# Side-chain edits to a nanobody against a bacterial peptidyl-prolyl cis-trans isomerase

Target sequence: MKRRYLIFPLMLCLGTQVPAQESQTLTTYKDKLSYWFGQAFRKNIDDYVTQKQLDLNQEQLAKGVEDALLRNPSLLTEDEIKSVLMRLQQEQYVKHLAAKNLKEGEAFLAKKKEEEGVVTLPSGLQYKVIRKGTGKTPKDTDSVTTHYRGTFIDGKEFDSSYKGGEPATFPVKGVIAGWTEALQLMKEGAKWQLFIPADLAYGKNGTRGIAPNSTLIFDIELLSVNGEEIKK

Starting nanobody (VHH) sequence: QVQLAETGGGLVQPGGARTLSCAASESISQFKFVGWYRQAPGKPRELVAEISRDGSTNYGDSLKGRFTISRDNAANTVNLQMNNLAPEDTALYYCNAFRLYERDNTDYWGQGTQVTVSS

A model of the two together, with the target as the first chain:
């Protein structure tokens, strides 16, 4: 017909849409009881979401609940459900592990701070001098050659240059922050033990072989300081 | 600058075997992990195998038992023995070396070598 009808198919406004007033009115005991059960169901969901710290799409949550209660077919296959639940389990494990590692690392460092010979720096880096050394102290523009052994706070070794049989060379500014700070306080020939808070190591993300929020312990020998001549 | 060179790729018949080798420009003892990744057309790069400094190994899902990683410190090479190859193993295979403690450039990659398993 005319462009005018486009303005007013809204005539179907004439009560074709079921007024929200009817959906908002509960008159019978059965309707009130049924509504209460729906509301109570939400409390159980909220408790679970809070406990697991889930970030859910509310529209899809509502759709999933509606389909289940009305016995509609699931939109998810069994394989998709397995994948989703496996991913959720992994994400929850990582969150738990990160929180545990942070708490245990902070407790370890608090105890270590009280040990004789342990120095705590303003950054939170802690160290103990095993051997002072006599040579030069690296600048942040230098490279260094070191031997090192890294362990977690439970004593498990995660890496060692001693097992490879060769020392390793690193630019001072190119390593984790705890190393960068410690190396600029050491003398050539020194051996220190470092106790490194996670935020001076690999932080919340971790890296390959280092879980999130890991506090790291290093034995580090500074074998030589190599000048700025090392080129990229 | 670390350089990695792969050799041993090529055309293989189904059920065949092949050994890939990676030579490094620096001592492989400098790296926490050395290993192999692969990328099939239209798929993301995935781990095939890695070997750590202490000799422990890790394999991609479903690849253990058919593939074996080893290193030869004297030859300064990392080797991947591949057995019972299937067309699904057709991919560009990359050598990888990972250096722990470096903040910015922890991964080094080779150019890749193509392995093609005929269908």
């Amino acid at each position: 017909m005319k462009r005018r009808y486009l303005i007013f198919p809204l005539m179907l406004c004439l009560g074709t849409q079921v007024p929200a007033q009817e959906s908002q009115t509960l008159t019978t005991y059965k309707d009130k009881l049924s509504y209460w059960f729906g509301q109570a169901f939400r409390k159980n969901i909220d408790d679970y979401v809070t406990q697991k710290q889930l970030d859910l799409n509310q529209e899809q949550l509502a759709k999933g609940v509606e389909d289940a209660l009305l016995r509609n077919p699931s939109l998810l296959t069994e394989d998709e459900i397995k994948s989703v639940l496996m991913r959720l389990q992994q994400e929850q494990y990582v969150k738990h592990l990160a929180a545990k590692n942070l708490k245990e690392g902070e407790a370890f460092l608090a105890k270590k701070k009280e040990e004789e010979g342990v120095v705590t720096l303003p950054s939170g880096l802690q160290y103990k001098v095993i051997r002072k050394g006599t040579g030069k102290t690296p600048k942040d523009t230098d490279s260094v050659t070191t031997h090192y052994r890294g362990t977690f706070i439970d004593g498990k070794e995660f890496d060692s240059s001693y097992k490879g049989g060769e020392p390793a060379t690193f630019p001072v500014k190119g390593v984790i922050a705890g190393w960068t700070e410690a190396l600029q306080l050491m003398k050539e020939g020194a051996k220190w033990q470092l106790f490194i808070p996670a935020d001076l190591a690999y932080g919340k993300n971790g890296t390959r072989g280092i879980a999130p929020n890991s506090t790291l312990i290093f034995d580090i020998e500074l074998l030589s300081v190599n000048g700025e001549e090392i080129k990229k | 600058q670390v350089q990695l060179a792969e050799t041993g790729g090529g055309l293989v018949q189904p059920g065949g075997a092949r050994t890939l080798s990676c030579a490094a420009s620096e001592s492989i003892s400098q790296f926490k992990f050395v290993g192999w990744y692969r990328q099939a057309p239209g798929k993301p790069r995935e781990l095939v195998a890695e070997i750590s400094r202490d000799g422990s190994t890790n394999y991609g899902d479903s690849l253990k038992g058919r593939f074996t990683i080893s290193r030869d410190n004297a030859a300064n090479t990392v080797n991947l023995q591949m057995n019972n190859l299937a067309p699904e193993d057709t991919a560009l295979y990359y050598c990888n070396a990972f250096r722990l403690y470096e903040r910015d450039n922890t991964d080094y990659w080779g150019q890749g070598t193509q392995v093609t398993v005929s269908s």

The target is a bacterial peptidyl-prolyl cis-trans isomerase. At the site, the nanobody's CDR3 lies against target residues Y148, F158, F170 and I210 and pairs with the backbone of the loop at G174 and I176. The target's D159 forms a salt bridge with the binder's R53, and its R208 does so with the binder's E50 and D107.

Numbering is sequential along each chain and follows no antibody scheme. All structures and binding effects described here come from computation, not from measurement. Each design is compared with the working design, the best one up to that point.

## L100->I

Binder residue L100, in CDR3, packs against the target's F158, D159 and I210. With isoleucine, predicted binding is essentially unchanged, and L100 stays. I100 keeps those contacts and adds a hydrogen bond from its backbone to target Y202, while binder R53 gains one to the backbone of target S160. Either aliphatic shape seems to fit.

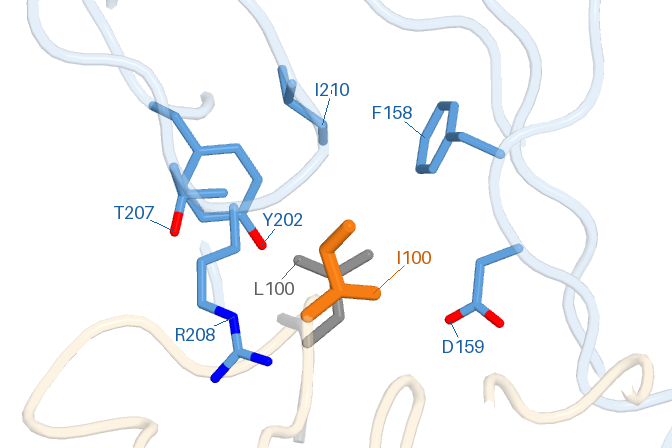
L100->I beside target F158, D159, Y202 and I210, with the old side chain gray, the new one orange and target residues blue. Dashes in these pictures mark polar contacts in a single prediction; some don't hold up in repeat predictions, and the text doesn't count them.

## R53->Q

Besides its salt bridge with D159, R53 in CDR2 hydrogen-bonds to target Y148 and rests on G164. The glutamine design is a poorer predicted binder and is dropped. Q53 only grazes D159, S160 and G164, and binder Q30 loses its hydrogen bond to the backbone of target P167. Glutamine probably lacks the reach and charge this spot needs.

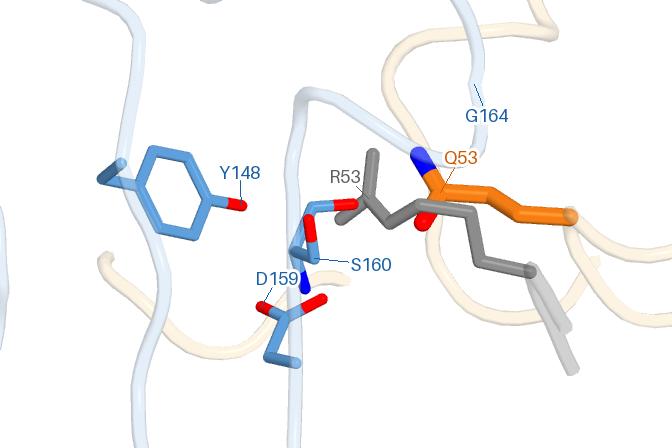
R53->Q with target Y148, D159, S160 and G164.

## K32->R

In CDR1, K32 hydrogen-bonds to the backbone of target F158 and lies against D159. Arginine scores about level with the working design, which keeps its lysine. R32 makes the same contacts, as might be expected of another long, cationic hydrogen-bond donor.

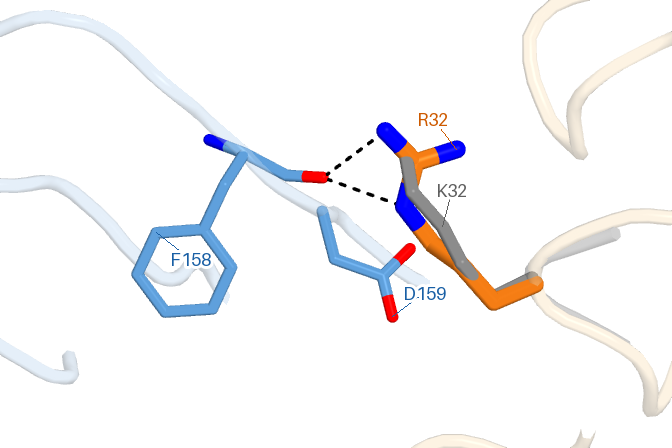
K32->R with target F158 and D159.

## Y101->T

The CDR3 residue Y101 packs against target Y148 and F170, and its backbone pairs with that of I176. Threonine is predicted to destabilize the complex and is not kept. Those contacts disappear, and in exchange the T101 backbone bonds to target Y202 and binder Q30 meets target A168. Threonine is probably too small and polar to cover the aromatic surface.

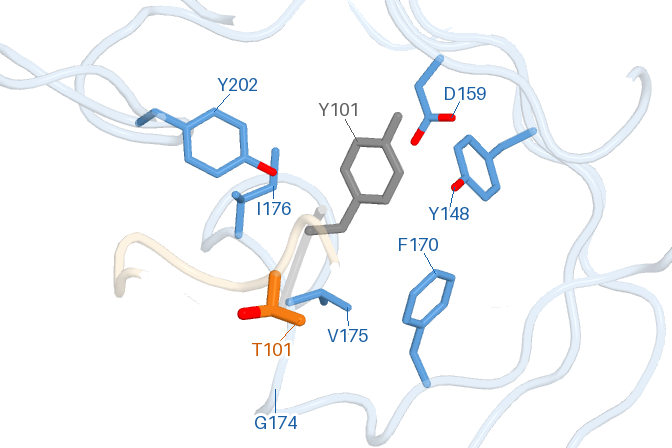
Y101->T with target Y148, F170, I176 and Y202.

## R103->E

R103, in CDR3, hydrogen-bonds to the backbone of target K173, pairs backbone to backbone with G174 and packs on V175. Glutamate is computed to be strongly unfavorable, so R103 remains. E103 loses the hydrogen bonds and scarcely reaches G174 and V175. A carboxylate cannot donate to a backbone carbonyl, which may unseat this end of the loop.

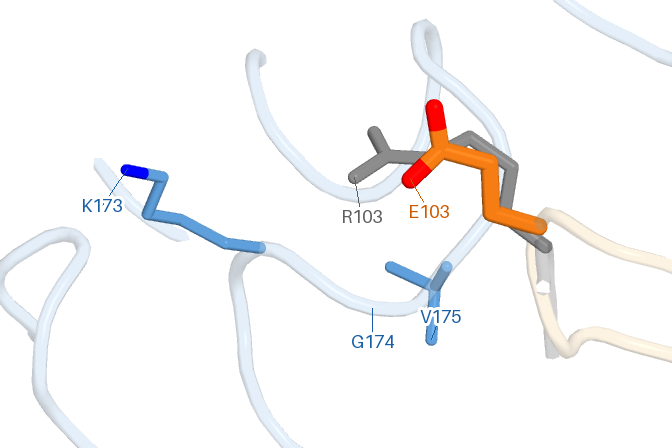
R103->E with target K173, G174 and V175.

## R103->K

Lysine now replaces the same arginine along the target's K173 to V175 stretch. Predicted binding is about the same, and the edit is not carried forward. K103 reproduces the arginine's contacts. Taken with the glutamate result, this suggests that a long, positive donor matters more than the guanidinium group itself.

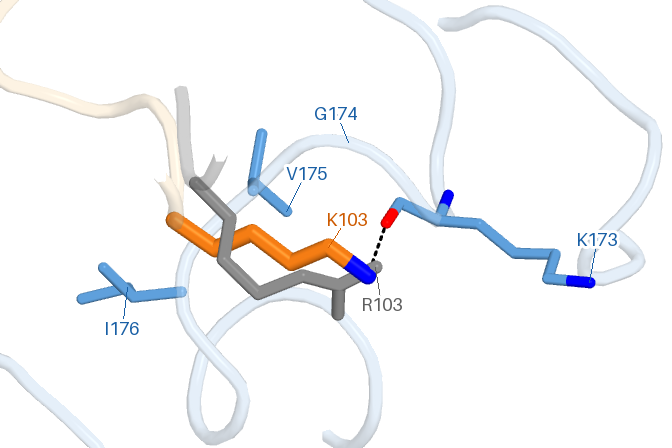
R103->K with target K173, G174, V175 and I176.

## R53->M

Methionine takes the place of the binder arginine that engages target Y148, D159 and G164. The design scores below the working design and is set aside. M53 still rests on G164 but forms neither the hydrogen bond nor the salt bridge, so length alone appears insufficient.

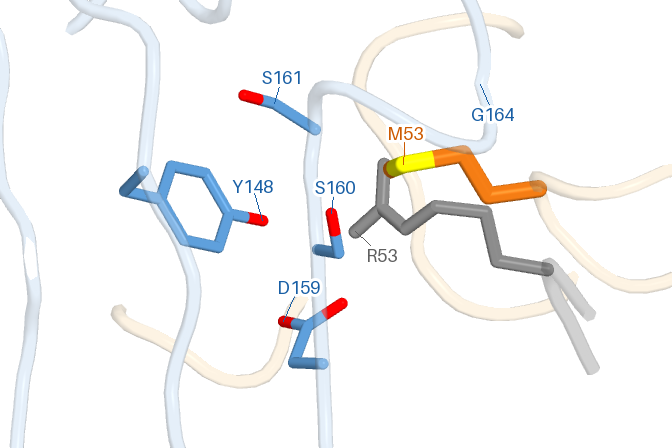
R53->M with target Y148, D159, S160 and G164.

## R53->D

Aspartate replaces R53, the binder's salt-bridge partner for target D159. The result is a much poorer predicted binder, and R53 is retained. No reliable pose emerges, so the new contacts cannot be described. Repulsion from D159 is a plausible cause, since reversing the charge costs more than either neutral replacement.

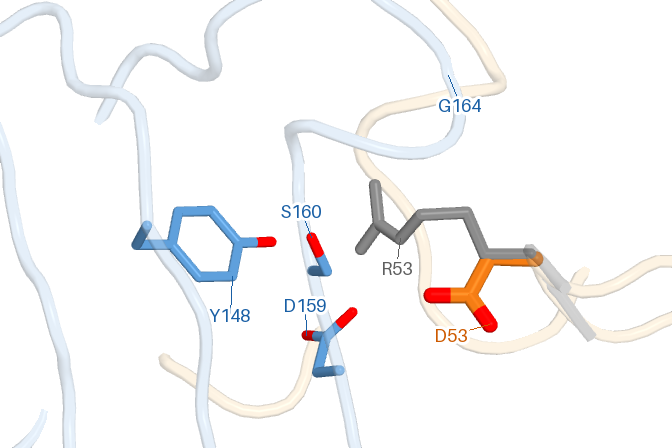
R53->D with target Y148, D159, S160 and G164.

## K32->Y

Tyrosine replaces binder K32, which contacts the backbone of target F158 and packs on D159. Predicted binding is reduced, and the edit is discarded. Y32 keeps those contacts and adds packing on F158, while binder F98 gains target T207, so the contacts do not explain the decline. Loss of the positive charge near D159, which arginine preserves, may be responsible.

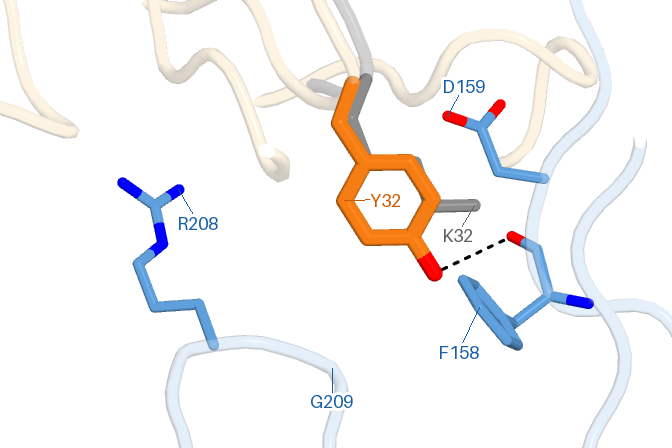
K32->Y with target F158, D159 and R208.

## R99->N

R99, in CDR3, has no consistent contact with the target in the working design. Asparagine is computed to be unfavorable, and R99 stays. N99 just brushes target F170, and binder Q30 loses its bond to the P167 backbone. The arginine may help position the binding loops, although the contacts leave the cause uncertain.

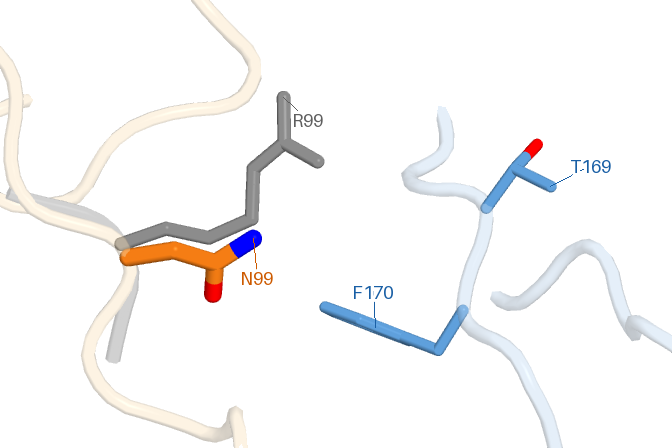
R99->N with target T169 and F170.

## Y101->L

Leucine replaces binder Y101, which lies against target Y148 and F170 and pairs with the I176 backbone. The edit is predicted to stabilize the complex, and this becomes the working design.

L101 keeps the tyrosine's contacts and extends its packing to target I176, W179 and F218. Its backbone bonds to Y202, and binder S29 gains packing on target E166. The branched, nonpolar side chain probably settles into this hydrophobic pocket better than a flat phenol does. The Y202 bond is unlikely to be the whole explanation, because T101 forms it too.

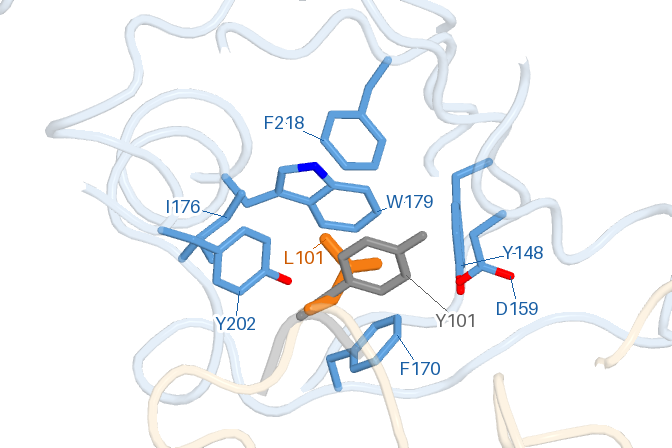
Y101->L with target Y148, F170, I176, W179, Y202 and F218.

## F98->W

In CDR3, F98 packs against target R208. With tryptophan, predicted binding is effectively unchanged, so the working design keeps F98. W98 covers T207 as well as R208, but the smaller ring apparently provides enough surface for the arginine.

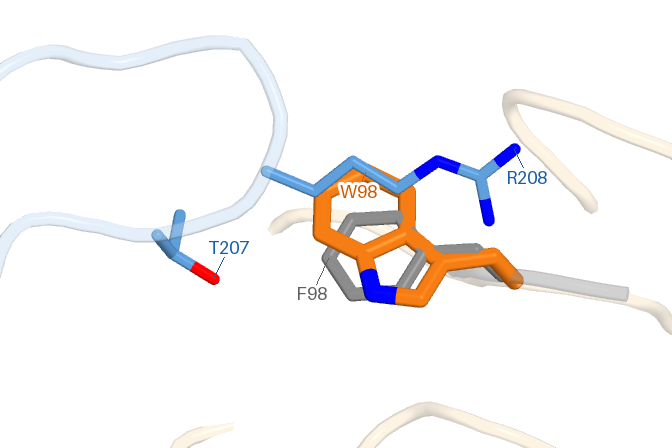
F98->W with target T207 and R208.

## K32->R, revisited

Binder K32 still contacts target F158 and D159, and arginine is now tried alongside L101. The edit is computed to be neutral and is not adopted. R32 again matches the lysine's contacts, so the two appear interchangeable in both backgrounds.

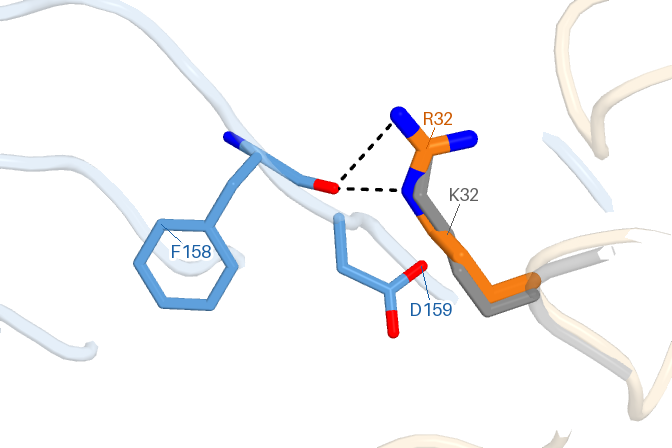
K32->R with target F158 and D159.

## D54->V

D54, in CDR2, sits close to target E157, which carries the same charge. The valine design scores below the working design and is dropped. V54 packs on target K163, but binder F33 loses its contact with R208. Any relief of repulsion seems to be outweighed, perhaps because a β-branched residue suits this loop poorly or because aspartate complements the nearby K163.

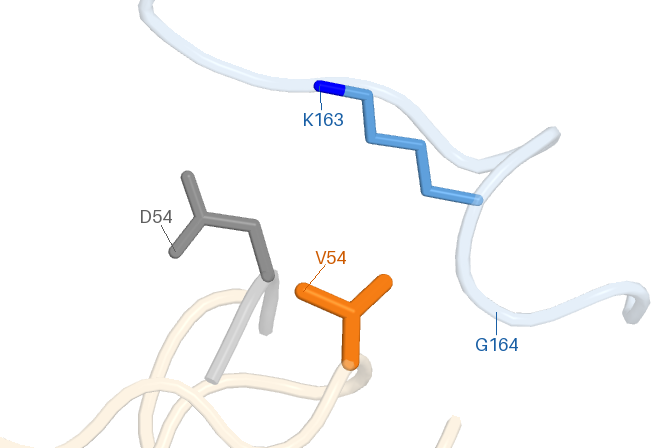
D54->V with target K163 and G164.

## E102->M

E102, in CDR3, makes only marginal contact with target G174 and V175. Methionine gives a better predicted binder and is carried forward. M102 packs against F170, P171 and G174. A flexible, nonpolar side chain probably suits these aromatic and proline rings better than a carboxylate, which is costly to bury.

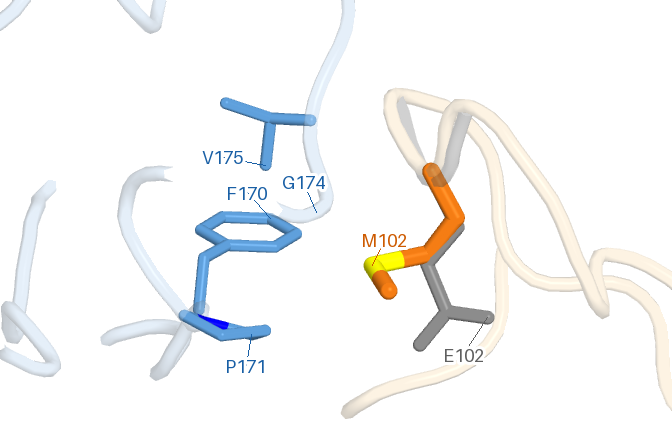
E102->M with target F170, P171, G174 and V175.

## The final design

The best design overall combines Y101->L and E102->M. It is a far better predicted binder than the starting nanobody, and its interface is modelled with confidence. In this model, binder R99 also bonds to the backbone of target T169 and packs on F170.

Final sequence: QVQLAETGGGLVQPGGARTLSCAASESISQFKFVGWYRQAPGKPRELVAEISRDGSTNYGDSLKGRFTISRDNAANTVNLQMNNLAPEDTALYYCNAFRLLMRDNTDYWGQGTQVTVSS

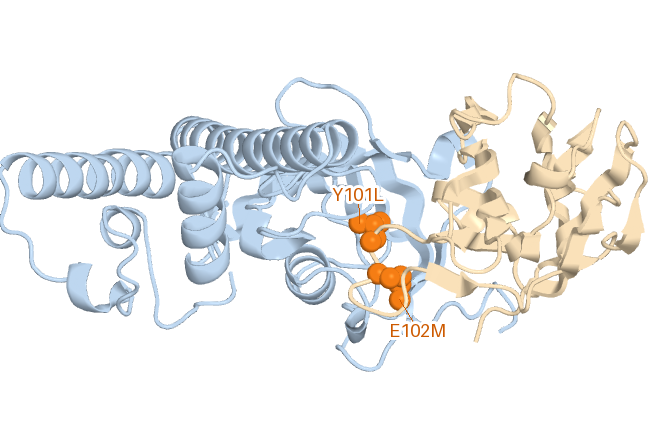
The final complex, with the target pale blue, the binder pale orange and the side chains that differ from the start as orange spheres.

## What the target wants from a binder

The predictions favor a nonpolar center in CDR3. Leucine at binder position 101 fits the pocket formed by target Y148, F170, I176, W179 and F218, and methionine at 102 covers F170 and P171. Position 100 accepts leucine or isoleucine, and position 98 accepts phenylalanine or tryptophan against target R208.

Around this center, they favor long, positive side chains on the binder: arginine at 53 for target D159 and Y148, and lysine or arginine at 32 and 103 for the target backbone at F158 and K173. Binder E50, N96 and D107 also engage R208, but no edit tests their contribution.

Acidic residues at 53 or 103 carry the largest predicted penalties. The predictions also disfavor glutamine or methionine at 53, threonine at 101, tyrosine at 32, asparagine at 99 and valine at 54. Added contact helps in these models where a nonpolar side chain meets the hydrophobic patch around target F170, and brings no clear benefit at the other positions tried.